Single-residue edits to a nanobody against a TusA-related sulfurtransferase

The starting design is a nanobody (VHH) that sits against the helices and adjoining loops of a TusA-related sulfurtransferase from Eubacteriales. All structures are computed models, and all outcomes are predictions drawn from them rather than measurements.

Target sequence: MIQRRMTLDHPIGLHDVRKVVERIKNIGEGEELVIQMSSQDSFRAEGIFSVLDKKDYQWTAKGGHDGNDYYIVARKR

Starting design: QVQLQESGGGLVQAGGSLRLSCAASGSISSFLWIDWDRQAPGKQRELVATITSSGSTYYADSVKGRFTISRDNAKNTVYLQMNSLKPEDTAVYYCNAARFGADLDLDSYWGQGTQVTVSS

Predicted starting complex, target first:
């Protein structure tokens, strides 16, 4: 399993979500994408979840230990 | 294909209130989010508030407790209620929105802006 990471800077805007969507479209077999952002930006994650669901990808989301970070982990199903 | 038009800006004294409207030419129910941004002269554009398709909201720290974003899907309109206005709120306010287009591409829509001027 090859893990690839994206880190997005607060505040997340349209351009950031576009980059994430494009990267999701290009997740390869045996790859896992980790998207890291500020917990303050988690309101933007709804669109990301929608893409992952429509592409039938596996994903989980979790907050960081101290509550400052938010992670989405995605892979091809 | 969807057009956004802001209205409701104007001149108001500090401590006053304004309600901005962002009217869409089509249904807003498919938007992932609608943002209000603002830009003061000589400053970078900043995100002020967001409402998502699920109704979740975000506010910049500088406006929390004073501004409220809401939407009326029947009128295809999003509102920004601005209370306890301060001179530093003086800016052009823009609404913008995103939704999925074909092949899950993100389509974006931007308004022309409405001027808000808060006098001391």
């Amino acid at each position: 399993m090859i893990q690839r990471r994206m880190t997005l800077d607060h505040p997340i805007g349209l351009h950031d979500v576009r980059k994430v969507v494009e990267r999701i479209k290009n997740i390869g077999e045996g790859e896992e994408l980790v998207i890291q952002m500020s917990s303050q930006d988690s309101f933007r994650a709804e669109g990301i979840f929608s893409v992952l669901d429509k592409k039938d990808y596996q994903w989980t989301a979790k907050g960081g230990h101290d509550g400052n970070d938010y992670y989405i982990v995605a892979r091809k199903r | 294909q969807v057009q956004l038009q802001e209205s409701g800006g104007g001149l108001v004294q500090a401590g006053g209130s304004l309600r901005l409207s962002c009217a869409a030419s089509g249904s807003i129910s498919s938007f992932l989010w609608i943002d209000w941004d603002r830009q003061a002269p000589g400053k970078q554009r900043e995100l002020v508030a967001t409402i998502t398709s699920s109704g979740s909201t975000y506010y910049a720290d500088s406006v929390k407790g004073r501004f409220t974003i809401s939407r009326d899907n029947a009128k295809n309109t999003v509102y920004l209620q601005m209370n306890s206005l301060k001179p530093e709120d003086t800016a052009v306010y823009y609404c913008n929105a995103a939704r999925f287009g074909a092949d899950l591409d993100l389509d974006s829509y931007w308004g022309q802006g409405t001027q808000v001027t808060v006098s001391s």

Numbering is sequential along each chain, not by an antibody scheme. In the binder's CDR1, Trp33 rests on target Leu14, Val17 and Arg44, and Asp35 forms a salt bridge with Arg44. CDR2 covers target Phe43 and hydrogen-bonds to Glu46, while CDR3 reaches from target Leu14 and Arg18 across to Lys25, Val51 and Lys55. Each variant makes one edit to the parent sequence, the best design up to that point.

Binder Leu106 to Thr, compared with the parent sequence, is predicted to reduce affinity sharply. This CDR3 leucine lies against target Leu14, Val17 and Arg18, with a backbone hydrogen bond to Arg18. With threonine the binder cannot be placed reliably, which suggests that the patch needs a larger nonpolar side chain.

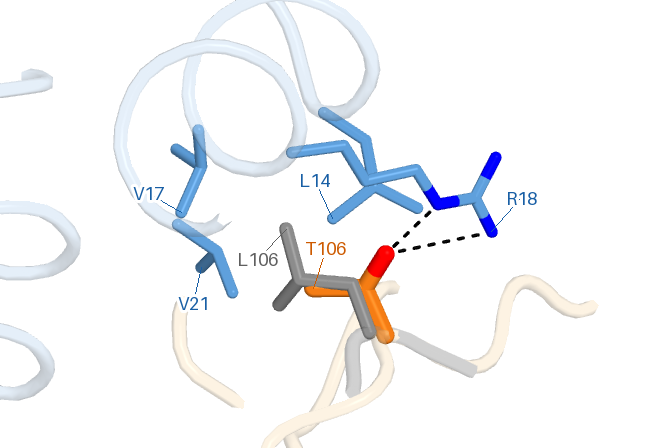
Binder Leu106 (gray) to Thr (orange), beside target Leu14, Val17, Arg18 and Val21 (blue). Each close-up shows one of several predicted models, with close polar atoms joined by dashes; only those that persist from model to model count as bonds in the text.

With Leu32 to Ile in CDR1, the binder is predicted to outperform the parent sequence. Leucine rests on target Gly47, whereas isoleucine only grazes it. Binder Trp33 now meets Gly47 and hydrogen-bonds to the backbone of target Phe43, and binder Asp35 reaches target Leu14, although CDR3 loses some packing. The changed branching may let the neighboring tryptophan seat better. The edit is carried forward.

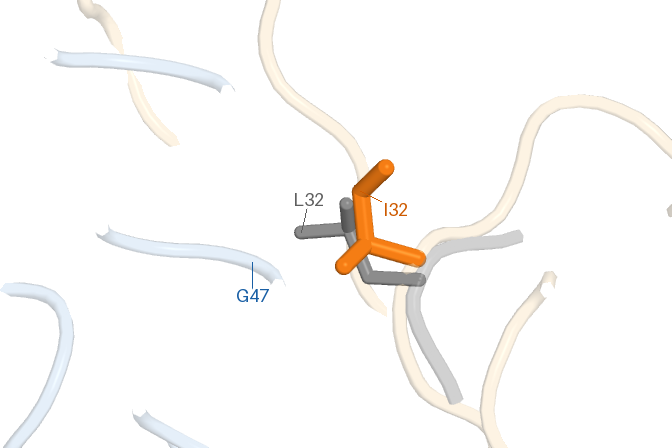
Binder Leu32 to Ile, beside target Gly47.

Predicted binding is much worse for Trp33 to Glu in CDR1. The indole spans target Leu14, Val17, Arg44 and Gly47, but glutamate engages only Leu14, by packing and a hydrogen bond to its backbone. The pose shifts and binder Asp35 loses its salt bridge to target Arg44, consistent with the ring acting as an anchor.

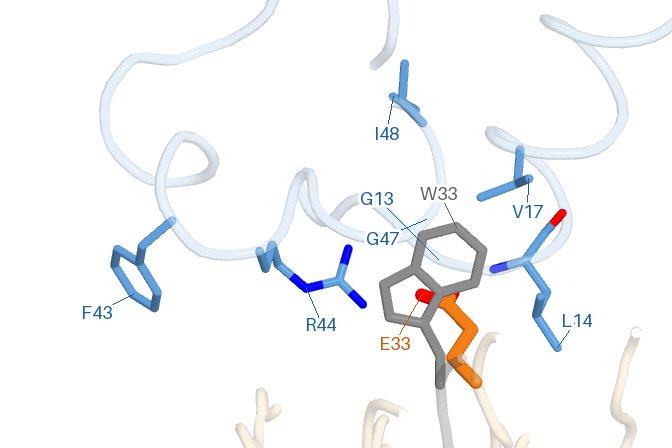
Binder Trp33 to Glu, with target residues including Leu14, Val17, Phe43, Arg44 and Gly47.

Tyr58 to Glu in CDR2 is computed to be strongly unfavorable. Tyrosine hydrogen-bonds to target His10 and lies against both His10 and Phe43. The glutamate variant has no dependable pose, plausibly because a carboxylate is a poor substitute for a ring among aromatic neighbors.

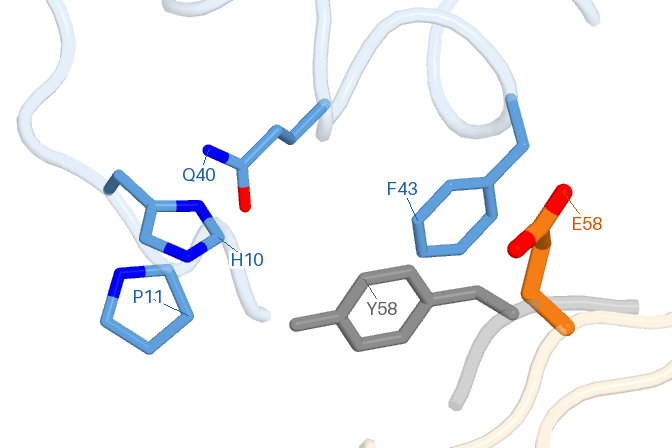
Binder Tyr58 to Glu, near target His10, Pro11, Gln40 and Phe43.

Binder Tyr58 to Ser is predicted to lower affinity greatly relative to the parent sequence. Serine keeps a hydroxyl but is probably too short to reach target His10 or cover Phe43. The binder's placement is again uncertain, so no new contacts can be assigned.

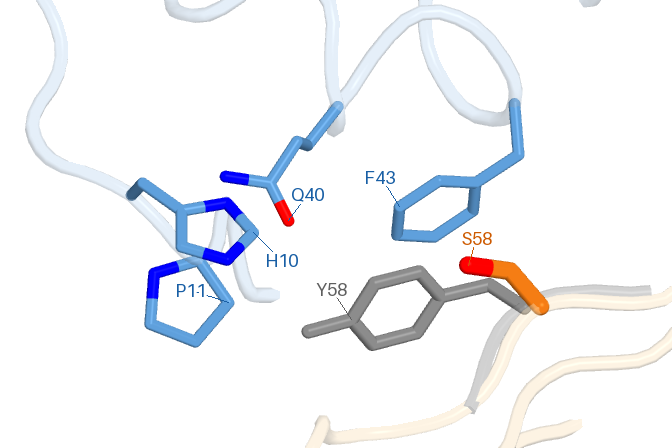
Binder Tyr58 to Ser, laid onto the parent's pose, near target His10, Pro11, Gln40 and Phe43.

With Ala102 to Gly in CDR3, the modeled binder falls far short of the parent sequence. Alanine only brushes target Lys55 and glycine makes no steady contact, so the local contacts do not explain the drop. Added loop flexibility is one possible cause.

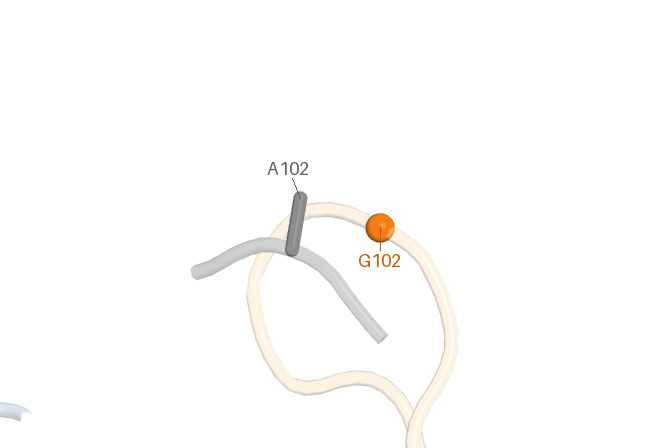
Binder Ala102 to Gly, with no target residue close enough to be drawn.

Predicted binding holds about steady for Ser108 to Gly in CDR3. Serine's hydrogen bond to target Arg18 disappears, and glycine only skims Leu14 and Arg18. Elsewhere CDR1 loses some contacts while CDR2 and CDR3 gain others. The hydrogen bond appears dispensable.

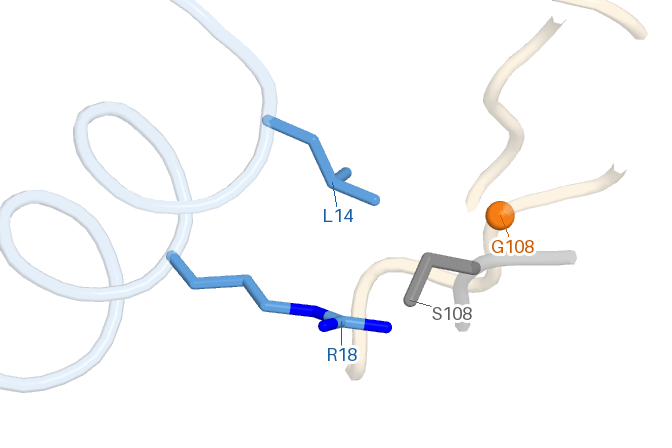
Binder Ser108 to Gly, beside target Leu14 and Arg18.

Binder Tyr58 to Leu is highly unfavorable in the model. Leucine still meets target Phe43 but neither packs against nor hydrogen-bonds to His10, and binder Trp33 and Asp35 also lose contacts. Hydrophobic contact with Phe43 alone seems insufficient.

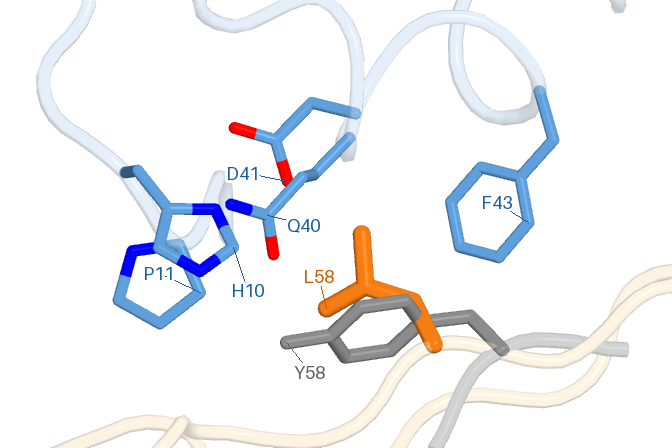
Binder Tyr58 to Leu, with target residues including His10, Pro11 and Phe43.

Binder Leu106 to Asp, set against the parent sequence, is expected to weaken binding severely. Leucine covers target Val17 and Arg18, while the aspartate variant settles into no reliable pose. Despite the nearby arginine, placing a charge on this largely nonpolar patch is probably costly.

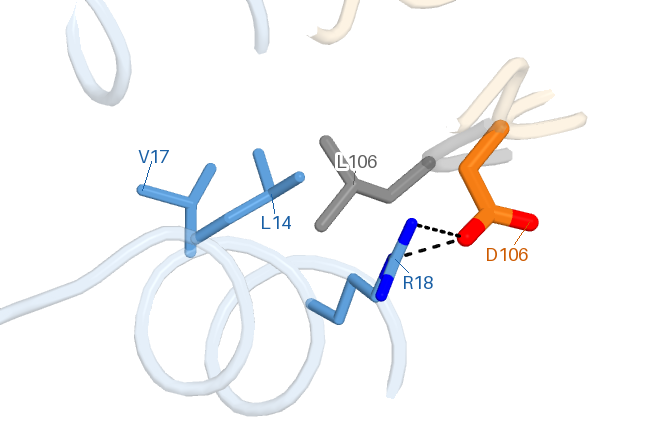
Binder Leu106 to Asp, near target Leu14, Val17 and Arg18.

With Thr50 to Ile in CDR2, the binder is predicted to underperform the parent sequence. Both side chains lie against target Phe43, so the contacts leave the decline unexplained. The site may have little room for extra bulk.

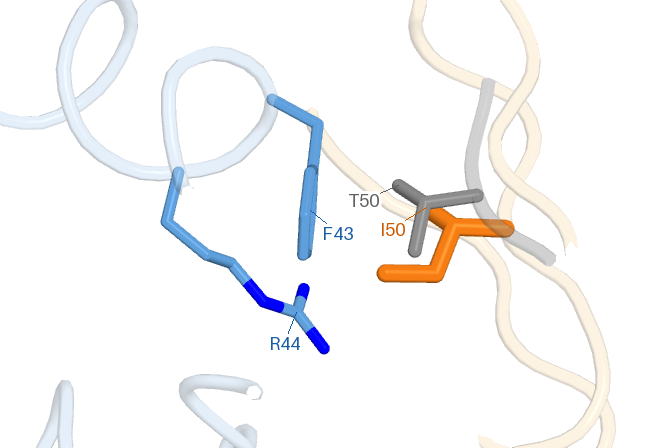
Binder Thr50 to Ile, beside target Phe43 and Arg44.

Predicted binding improves for Ser108 to Val in CDR3. Valine trades the hydrogen bond to target Arg18 for packing against Leu14 and Arg18, and binder Leu106 regains Leu14. Binder Leu104 also exchanges target Lys25 and Val51 for Lys54. Valine likely extends the nonpolar cluster around target Leu14, since an arginine's hydrocarbon stem also offers a packing surface. The edit joins Ile32 in the parent sequence.

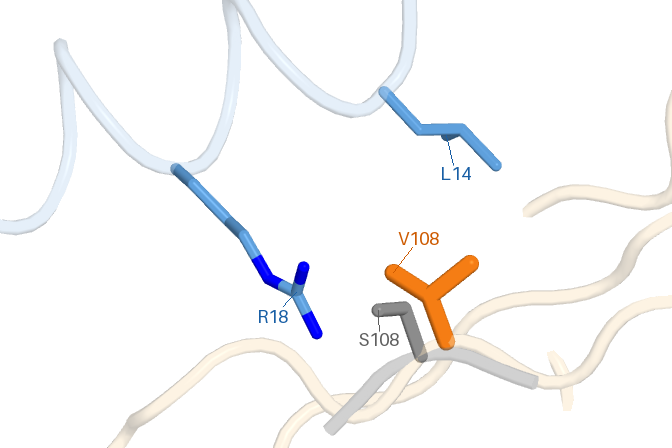
Binder Ser108 to Val, beside target Leu14 and Arg18.

Binder Tyr58 to Thr is computed to be very unfavorable. In the current parent sequence, tyrosine contacts target His10, Pro11 and Phe43 and hydrogen-bonds to His10. Threonine retains only Phe43, which the binder's framework residue Leu47 no longer touches. The short side chain apparently cannot span this site.

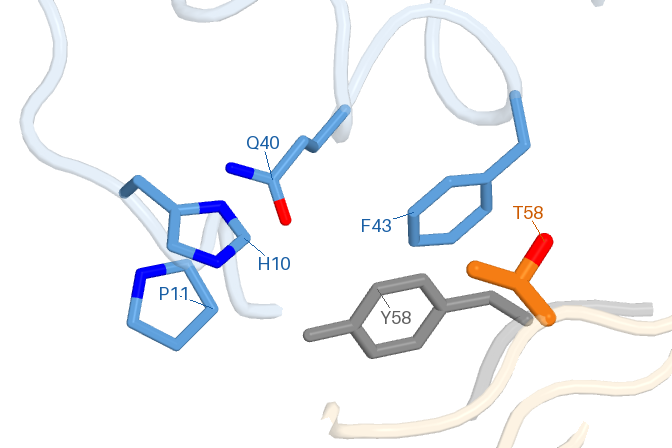
Binder Tyr58 to Thr, near target His10, Pro11, Gln40 and Phe43.

Binder Leu106 to Thr, now made alongside Ile32 and Val108, is predicted to reduce affinity. The backbone hydrogen bond to target Arg18 survives, but packing against Leu14, Val17 and Arg18 is lost. The penalty is smaller than in the starting design, perhaps because Val108 covers part of the same patch, although its effect is not separated from that of Ile32.

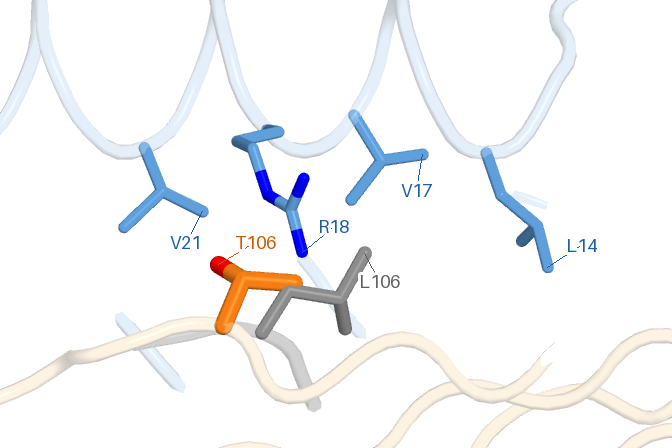
Binder Leu106 to Thr, near target Leu14, Val17, Arg18 and Val21.

With Leu104 to Asp in CDR3, the modeled binder performs far below the parent sequence. Leucine lies along target Lys54 and Lys55, whereas aspartate keeps only Lys54 and forms no salt bridge. Binder Phe100 also moves off target Val21 and Gly47. At this position the lysines seem to serve mainly as a hydrocarbon surface.

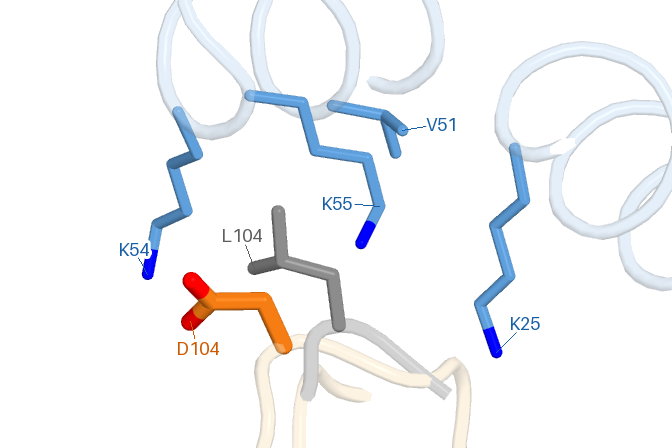
Binder Leu104 to Asp, among target Lys25, Val51, Lys54 and Lys55.

Predicted binding worsens greatly for Val108 to Asp in the binder. Aspartate forms a salt bridge with target Arg18 but gives up valine's packing, and binder Asp35 and Leu106 both lose target Leu14. Since glycine is tolerated here in an earlier parent sequence, the likelier problem is a charge beside Leu14 rather than lost bulk alone.

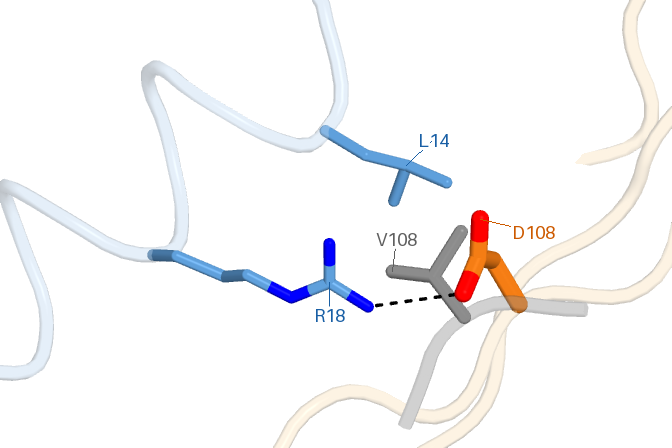
Binder Val108 to Asp, beside target Leu14 and Arg18.

Binder Leu104 to Gln is strongly unfavorable in the prediction. Glutamine touches target Lys54 but not Lys55. Binder Asp105 gains a salt bridge to Lys55, while Tyr58 loses its hydrogen bond to target His10 and Phe100 leaves target Val21. Even an uncharged polar side chain appears poorly suited here.

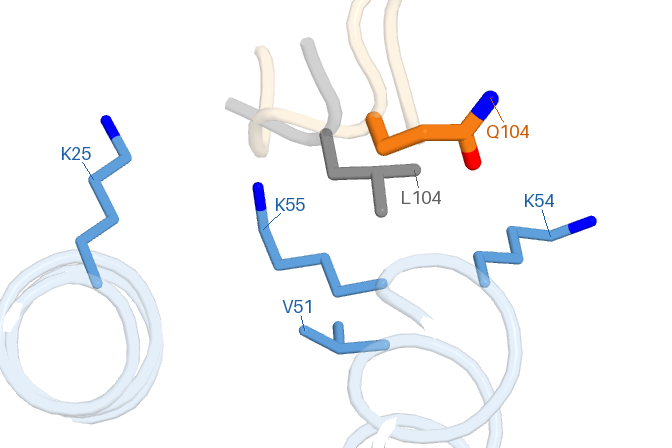
Binder Leu104 to Gln, among target Lys25, Val51, Lys54 and Lys55.

Binder Tyr58 to Met, compared with the parent sequence, is predicted to cause a large loss of affinity. Methionine keeps target Phe43 but loses His10 and Pro11. As with the other replacements, this suggests that the site needs the rigid ring and its hydroxyl together.

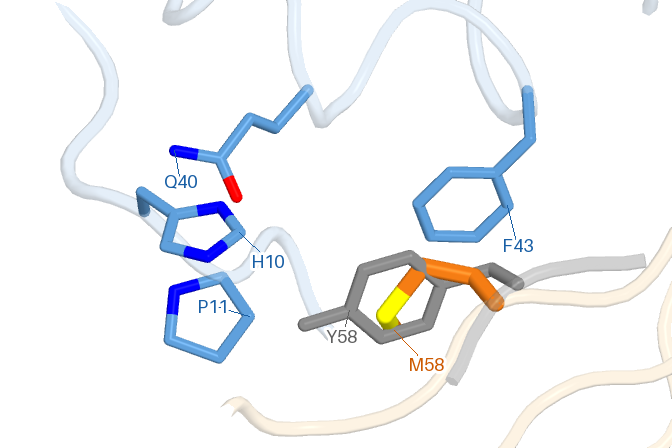
Binder Tyr58 to Met, near target His10, Pro11, Gln40 and Phe43.

With Leu104 to Ile, the binder is expected to perform much like the parent sequence. Isoleucine leaves target Lys54, keeps Lys55 and adds Val21, Lys25 and Val51, while the backbone hydrogen bond between binder Asp103 and target Lys25 is lost. Nonpolar character seems to matter more than exact shape. Leu104 is retained.

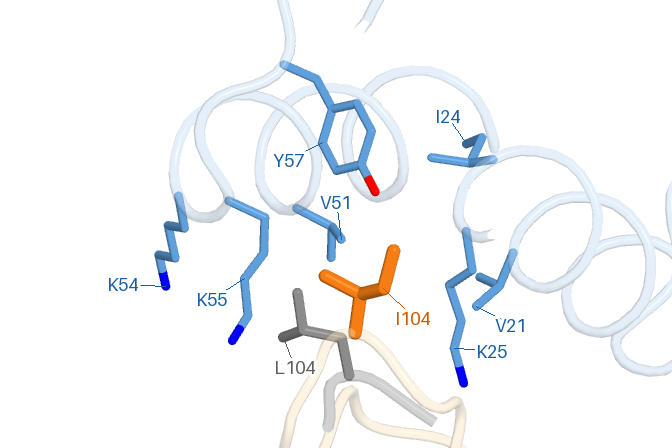
Binder Leu104 to Ile, with target residues including Val21, Lys25, Val51, Lys54 and Lys55.

Predicted binding is about unchanged for Phe100 to Leu in CDR3. Phenylalanine covers target Val21, Gly47 and Val51, and leucine covers Val51 and Lys54. Binder Leu106 picks up Val21 but loses target Leu14 and its hydrogen bond to Arg18, and binder Trp110 reaches target His15. These exchanges may roughly cancel. Phe100 is retained.

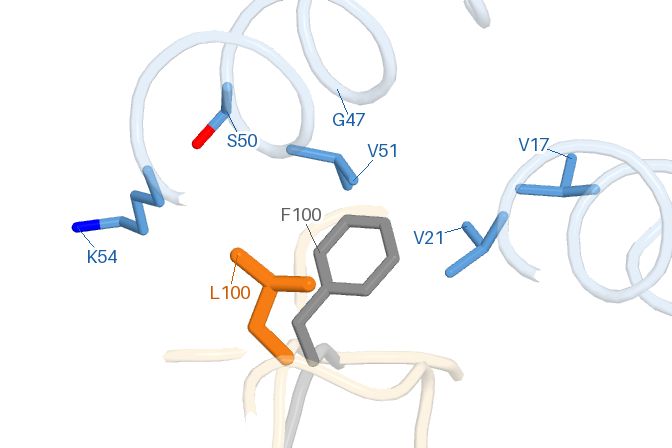
Binder Phe100 to Leu, with target residues including Val21, Gly47, Val51 and Lys54.

The best design overall carries Leu32 to Ile and Ser108 to Val. It is predicted to bind far better than the starting design, and its interface is modeled with confidence.

Final design: QVQLQESGGGLVQAGGSLRLSCAASGSISSFIWIDWDRQAPGKQRELVATITSSGSTYYADSVKGRFTISRDNAKNTVYLQMNSLKPEDTAVYYCNAARFGADLDLDVYWGQGTQVTVSS

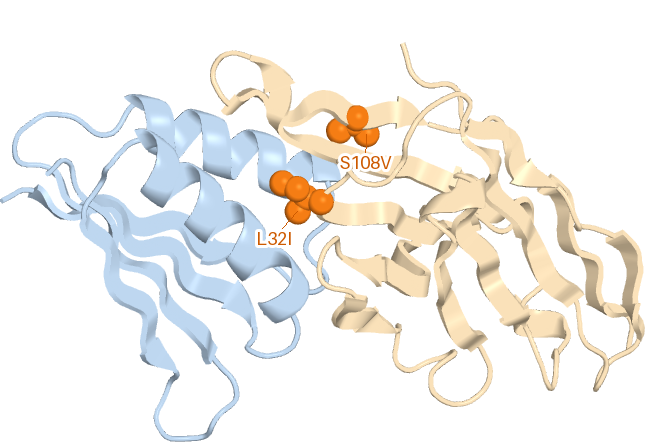
The final complex, with the target in pale blue, the binder in pale orange, and binder Ile32 and Val108 as orange spheres.

The predictions favor a binder with two aromatic anchors. Trp33 spans target Leu14, Val17, Arg44 and Gly47, and Tyr58 covers target His10, Pro11 and Phe43 while hydrogen-bonding to His10. Isoleucine is preferred to leucine at binder position 32, and threonine to isoleucine at 50. In CDR3 the predictions favor nonpolar side chains: leucine at 106 and valine at 108 around target Leu14 and Arg18, leucine or isoleucine at 104 along target Lys55, and phenylalanine or leucine at 100 over target Val51. Salt bridges from binder Asp35 to target Arg44 and from binder Asp105 to target Lys25 accompany this packing, though neither aspartate is varied. The edits to avoid, on these predictions, are replacing either anchor, putting glycine at 102, making 104 or 106 polar, and introducing aspartate at 104, 106 or 108, even where a target lysine or arginine lies close by.